# Mutating a minibinder against Turandot Z

The target was Protein Turandot Z from Drosophila yakuba: RMLGADFNRLQQLQRRSHQSNDANTQLKIAYEVIGIYDKYKGQKGSDLLREAQLNSEVNDFKRKNVVVDGVPAQGGGIKDAVKKIADEVPDDVKKNAKDIAVKIAKSVTKSIFKYFLN

The starting design was a 91-residue minibinder: DDEDEDDEDFFEIRQIFMYLAQKFEQLPIETQRAIIEAAENGNVKLVKKLVKQIPNKELARYAKFYAMFLMAEAAKRREEAEEEEEEEEEQ

Modelled complex:
């Protein structure tokens, strides 16, 4: 059973998701929405068939959003290395990445919203 | 903890990685596995060879950058493991 505060937060996040097409905003919303999903998945009384499909979608999002867990070696962490690679990426990739991030983030959050708020 | 500034930079890199991952998934599964394994092993020459074998040049370009991210991640993980070994020997 979902806590009322988490339910209210999902409703707020759903409204914010509809109000923005900004990729960073949608990713932040997706992380928080997925965090709430993870808290309640597998609970007593859940619809296991619907949850299996949703969990597959959530795991696919997580896999595509895994950025290397940098171990800070100081001064040359993984963030610096991936930033150098990102700077070399063609501009068409950078432009398209924003649109795809919005699409993927909205898709997974919409699925979670339907699961809990319907 | 002061993560808001870091989060924004990291979100842009995550956007790029997500796009490249989505494109990479269009490759045949055996090609995906071979490139990932080569990248995780740090085998730059094999990664380049496998990428050149991809018929679709646009998809090959995406796979190249995706593999570069994977190689950077794998290299950092090896560096971390070496540091842990050195710390244990000092004990």
């Amino acid at each position: 059973r979902m806590l009322g505060a988490d339910f209210n937060r999902l409703q707020q996040l759903q409204r914010r998701s509809h109000q923005s097409n900004d990729a960073n905003t949608q990713l932040k919303i997706a992380y928080e929405v997925i965090g709430i999903y993870d808290k309640y998945k597998g609970q007593k009384g859940s619809d296991l068939l619907r949850e299996a499909q949703l969990n597959s979608e959530v795991n696919d999002f997580k896999r595509k959003n895994v950025v290397v867990d940098g171990v800070p070696a100081q001064g040359g962490g993984i963030k610096d290395a991936v930033k150098k690679i990102a700077d070399e990426v063609p501009d068409d990739v950078k432009k398209n990445a924003k649109d795809i991030a919005v699409k993927i983030a909205k898709s997974v959050t919409k699925s979670i919203f339907k699961y809990f708020l319907n | 903890d002061d993560e808001d500034e870091d989060d924004e930079d990291f979100f842009e890199i995550r956007q790029i990685f997500m796009y490249l991952a989505q494109k990479f998934e269009q490759l045949p599964i055996e090609t995906q596995r071979a490139i990932i394994e080569a990248a995780e092993n740090g085998n730059v020459k094999l990664v380049k060879k496998l990428v050149k074998q991809i018929p679709n040049k646009e998809l090959a370009r995406y796979a190249k950058f995706y593999a570069m991210f994977l190689m950077a991640e794998a290299a950092k993980r090896r560096e971390e493991a070496e540091e842990e070994e050195e710390e244990e020997e000092e004990q």

All structures and binding effects here were computed rather than measured, and may be mistaken.

The binder rested mainly on two helices. On helix 1, F11 and R14 lay against target Y31, Q15 hydrogen-bonded to target N24, and M18 reached toward target L27, F61, A101 and I104. On helix 4, F65, M68 and F69 covered a hydrophobic strip including target V82, I85 and V89. Each mutant was made from and compared with the reference, the best design up to that point.

1. Q15K with M18L had no predicted effect on binding. On helix 1, the lysine kept the hydrogen bond to target N24 and reached target L27 and K98. The shorter leucine lost target L27 and F61 but held A101 and I104. The reference stayed.

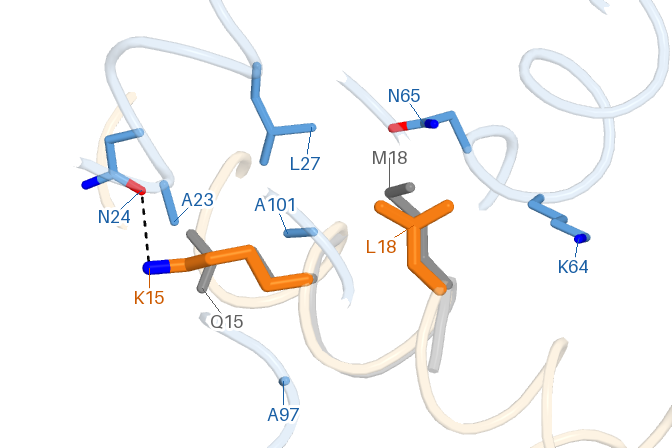
M18L and Q15K near target N24, L27 and A101, with old side chains gray, new ones orange and target residues blue. Here and below, any dashes link polar atoms that lie close in one sampled model; the text goes by what most predictions agree on, which may be fewer bonds.

2. On this prediction, E25D with A72W would make binding no different. D25 added a salt bridge to target R63 but remained near the like-charged target D60. On helix 4, W72 covered target V71, I78, A81, V82 and I85, which alanine had at most grazed. The extra coverage brought no net gain.

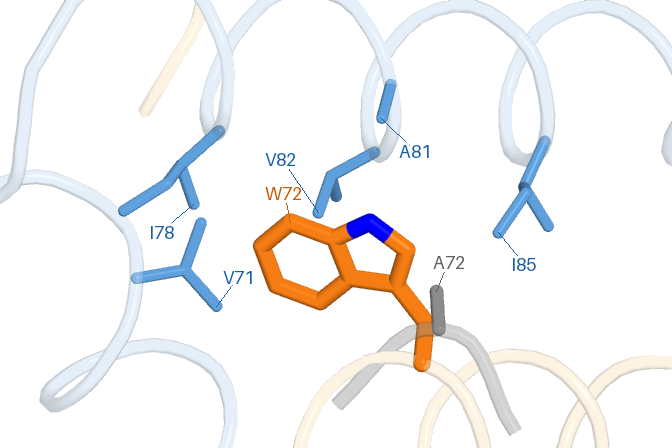
A72W beside target V71, I78 and I85.

3. The combination E3D, F11Q and E73L was modelled as affinity-neutral. Q11 gave up the ring's packing against target L27, K28 and Y31, while L73 on helix 4 gained target V67, I78 and V82. Loop residue D3 only brushed the target. Gains and losses may have cancelled.

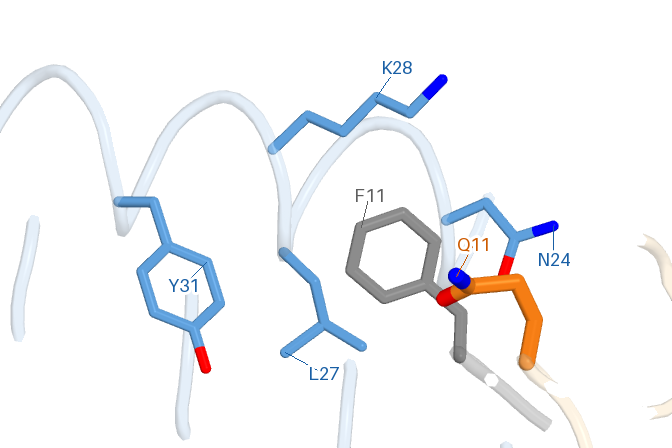
F11Q beside target N24, L27, K28 and Y31.

4. I16D with M18Y was predicted to be strongly unfavorable, and no reliable bound structure emerged. I16 had rested on target V89 and K94, so aspartate may have put a charge where a hydrophobic group belonged. Tyrosine may also have crowded the space M18 had filled.

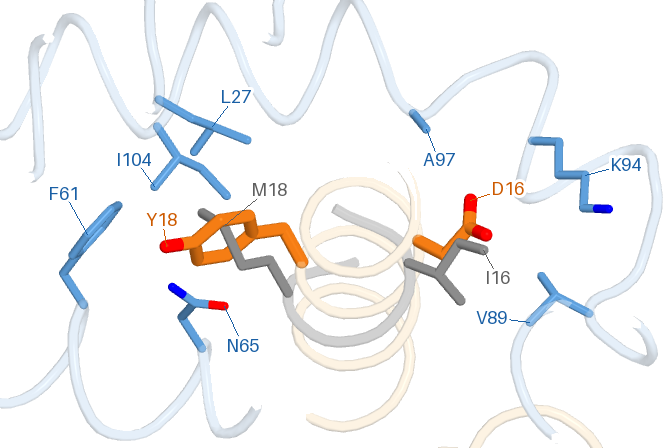
M18Y and I16D near target F61, V89 and I104.

5. On this prediction, F11H, R14V and F65R would make binding much weaker. The binder could not be placed with confidence. The original residues had covered target Y31 and the patch around target V89 and P90, so two regions were probably disturbed at once.

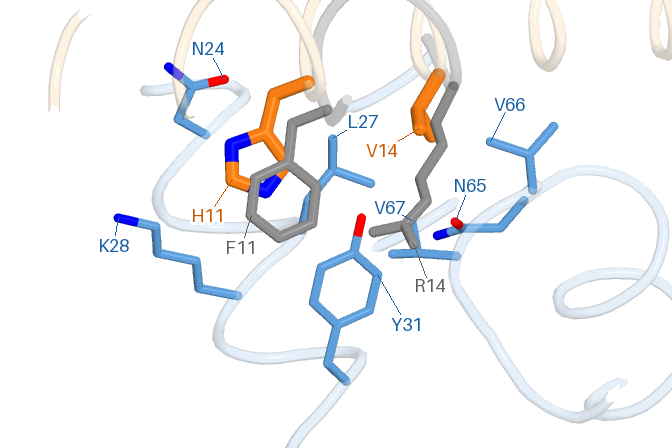
R14V and F11H near target L27, K28 and Y31.

6. F11L with Q15Y was computed to be affinity-neutral. Leucine kept the phenylalanine's partners, suggesting that binder position 11 needed no ring. Y15 lost the hydrogen bond to target N24 but added packing against target L27 and K98, which may have compensated.

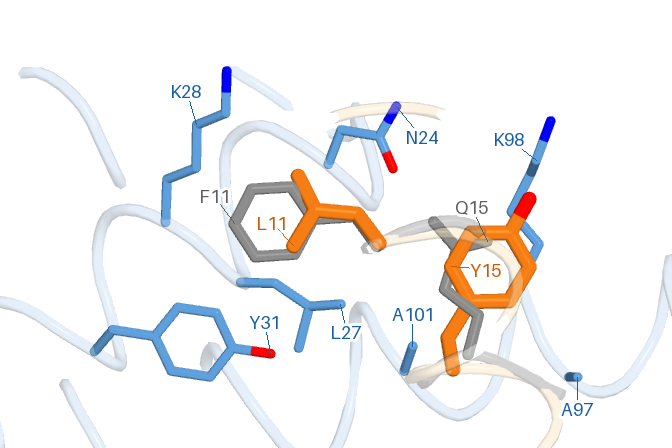
Q15Y and F11L near target N24, L27 and K98.

7. F10L with M18T was unfavorable in the prediction, leaving the binder's placement uncertain. F10 had leaned on target K79. Threonine, short and polar, probably filled the largely hydrophobic site of M18 poorly, though neither mutation was tested alone.

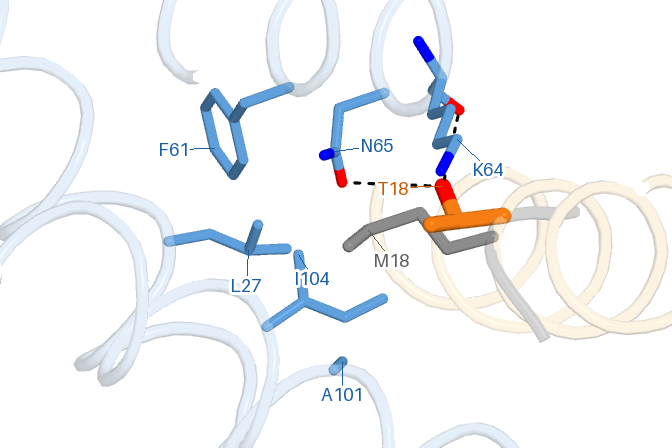
M18T among target L27, F61, A101 and I104.

8. F10M with M18L was expected to make binding slightly stronger. Flexible M10 kept target K79 and added the hydrophobic target V82, while L18 touched only target K64 and A101. The V82 contact may have helped, but the credit could not be separated. This mutant became the reference.

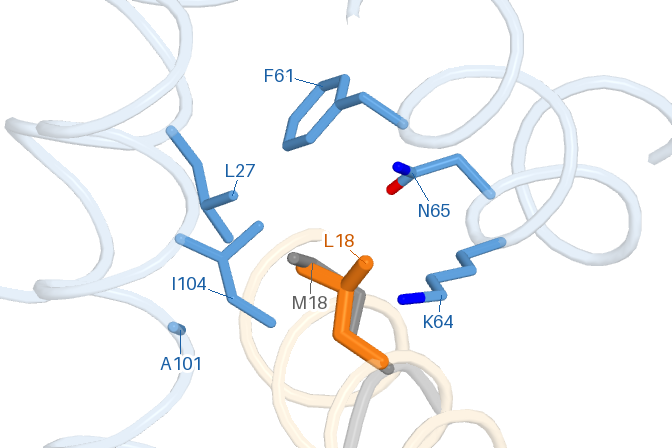
M18L near target F61, K64 and A101.

9. Together, D2E, E5L and F11M were modelled as strongly affinity-enhancing. In the binder's N-terminal loop, L5 settled against target Y31, where glutamate had found no lasting partner. M11 kept target N24, L27 and K28, and E2 stayed free. Leucine on an aromatic ring may have anchored the loop. All three mutations were carried forward.

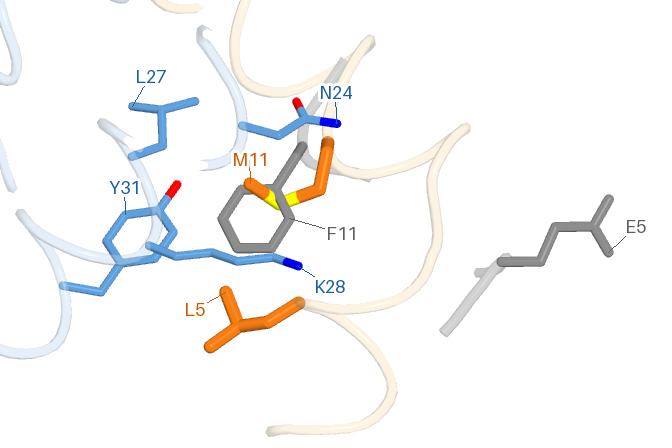
F11M and E5L near target L27, K28 and Y31.

10. D4G with M68K was predicted to be slightly unfavorable. On helix 4, K68 held target I85 and added a salt bridge to target E88. However, G4 lost target P72, and the loop's contacts shifted, taking L5 off target Y31. A more flexible loop may have outweighed the new charge pair.

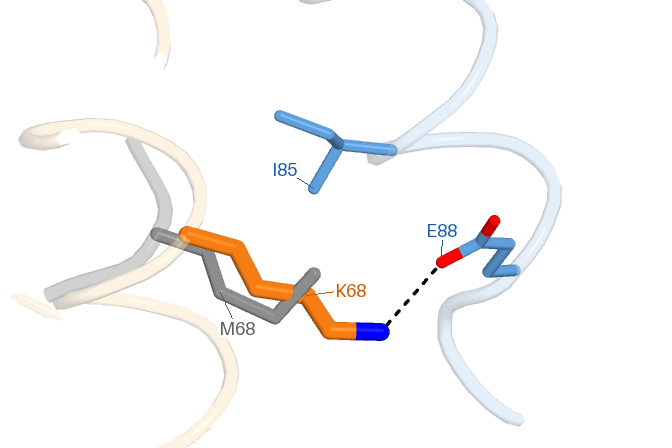
M68K beside target I85 and E88.

11. On this prediction, E3L, F17Y, E73M and K76H would make binding stronger. Loop residue L3 reached target Y31, and Y17 on helix 1 added target V66 to K64 and V67. On helix 4, M73 and H76 kept their respective partners, target V67 and I78. Added nonpolar packing was a plausible cause, and all four mutations joined the reference.

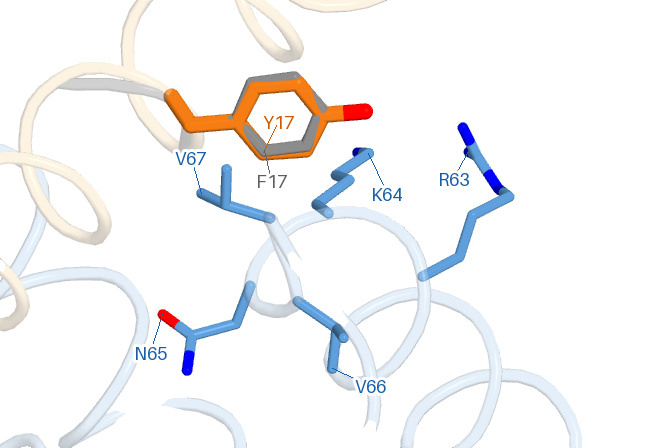
F17Y beside target K64, V66 and V67.

12. The set I16M, L18F, Y19L and A72Y was computed to be strongly affinity-reducing, with no trustworthy complex to inspect. Y19 had spanned target V93, N96, A97 and I100, a surface leucine might not cover. A rigid ring at binder position 18 may also have fitted badly.

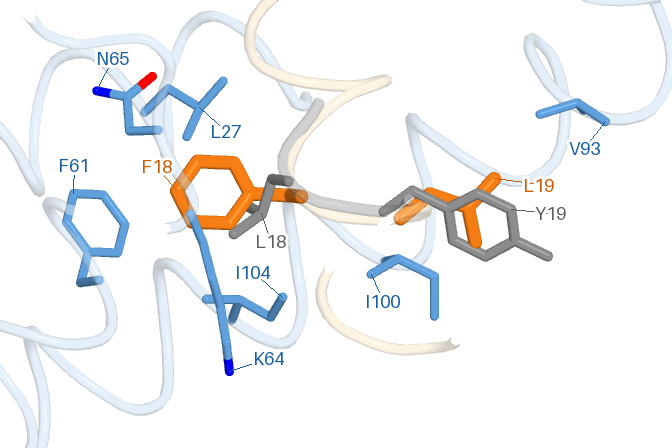
L18F and Y19L near target K64, V93, I100 and I104.

13. Q15A with M73I was strongly unfavorable in the model. A15 lost the hydrogen bond to target N24 and scarcely reached target A97 and A101, while I73 traded target V67 for I78 and V82. Since Y15 had been tolerated without that bond, lost packing seemed a likelier cause than lost hydrogen bonding.

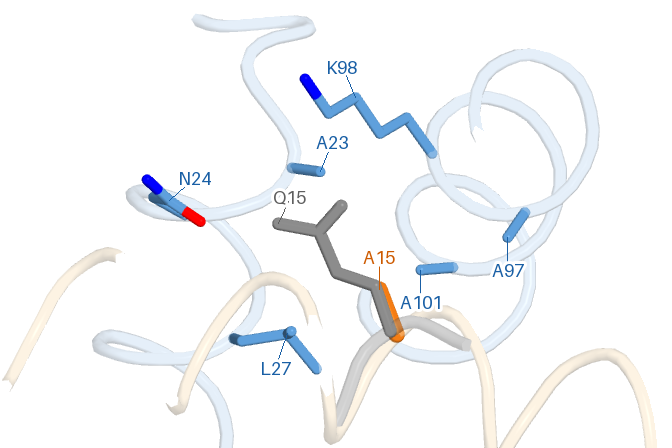
Q15A near target N24, A97 and A101.

14. Q15K, L18M, F65Y and M68K were expected to leave binding about the same. K15 kept the bond to target N24, and M18 regained target L27 and F61. Y65 hydrogen-bonded to the backbone of target E88, and K68 paired with its charge. These polar contacts may have done little more than replace interactions with water. The reference stayed.

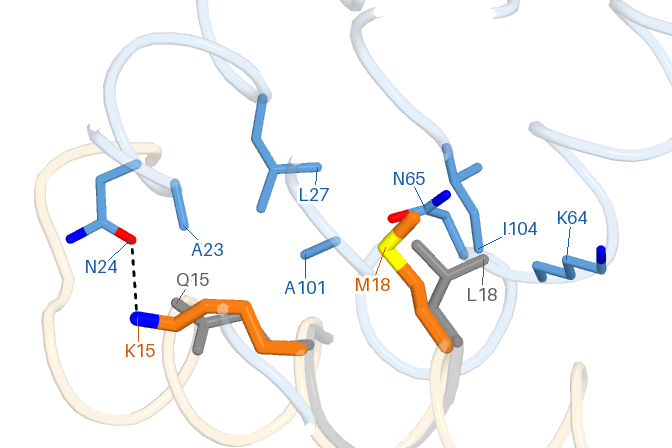
L18M and Q15K near target N24, L27 and I104.

15. Y17L with L18Y was modelled as affinity-reducing. L17 exchanged target K64, V66 and V67 for V68 alone. Y18 gained target N65 and V66 but left A101, suggesting that the ring could not sit where leucine had.

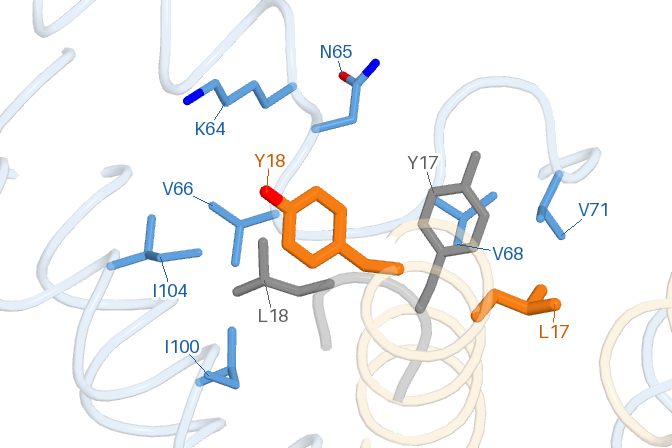
L18Y and Y17L near target K64, V66 and V68.

16. Q22I with Q26K was predicted to be slightly favorable. On helix 1, I22 gave up a hydrogen bond to target K64 but still lay against it and target I104, while K26 made no lasting contact. Isoleucine may have better suited I104 and the lysine's hydrocarbon stem. Both mutations were kept.

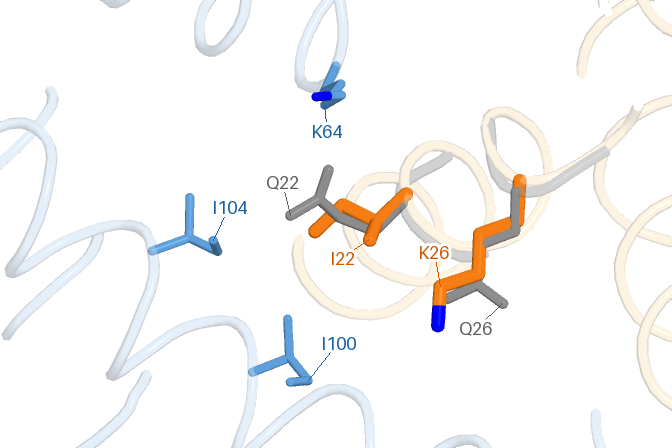
Q22I and Q26K with target K64, I100 and I104.

17. On this prediction, D9A, M11Q and Q15T would make binding much weaker. Along helix 1, A9 lost the salt bridge to target K83, Q11 lost target K28 and Y31, and T15 lost the bond to target N24. Q11 had been tolerated in an earlier combination, so the damage may have come from the other two or from the accumulated losses.

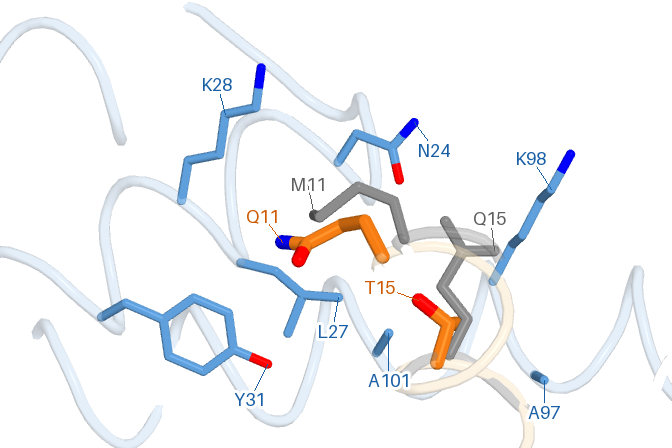
Q15T and M11Q near target N24, K28 and Y31.

Mutant 16 was the best design, with a confidently modelled interface and far better predicted binding than the start. It carried D2E, E3L, E5L, F10M, F11M, F17Y, M18L, Q22I, Q26K, E73M and K76H.

Its sequence was: DELDLDDEDMMEIRQIYLYLAIKFEKLPIETQRAIIEAAENGNVKLVKKLVKQIPNKELARYAKFYAMFLMAMAAHRREEAEEEEEEEEEQ

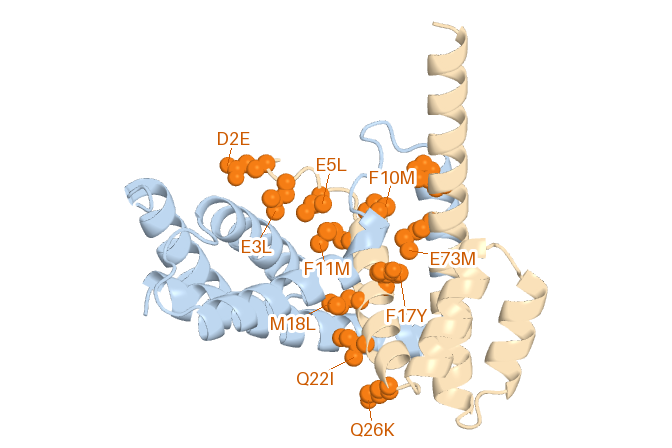
The final complex, with the target pale blue, the binder pale orange and the mutated side chains as orange spheres.

The predictions favored a largely hydrophobic face on helix 1, extended by leucine at loop position 5 against target Y31. That face had flexible methionines at positions 10 and 11, aliphatic residues at 13, 16 and 22, and tyrosines at 17 and 19. Position 18 suited leucine or methionine beside target A101 and I104, and position 15 suited glutamine, lysine or tyrosine, all long enough to fill the space by target A97 and A101. On helix 4, F65, M68 and F69 covered the target's hydrophobic strip, while binder D7, D9, E25 and R61 supplied salt bridges.

Designs were predicted to bind worse when they included an aromatic residue or threonine at binder position 18, a short side chain at 15, or a charge at 16 or 65, although each came with other mutations. Extra contacts from helix 4 brought no clear predicted benefit.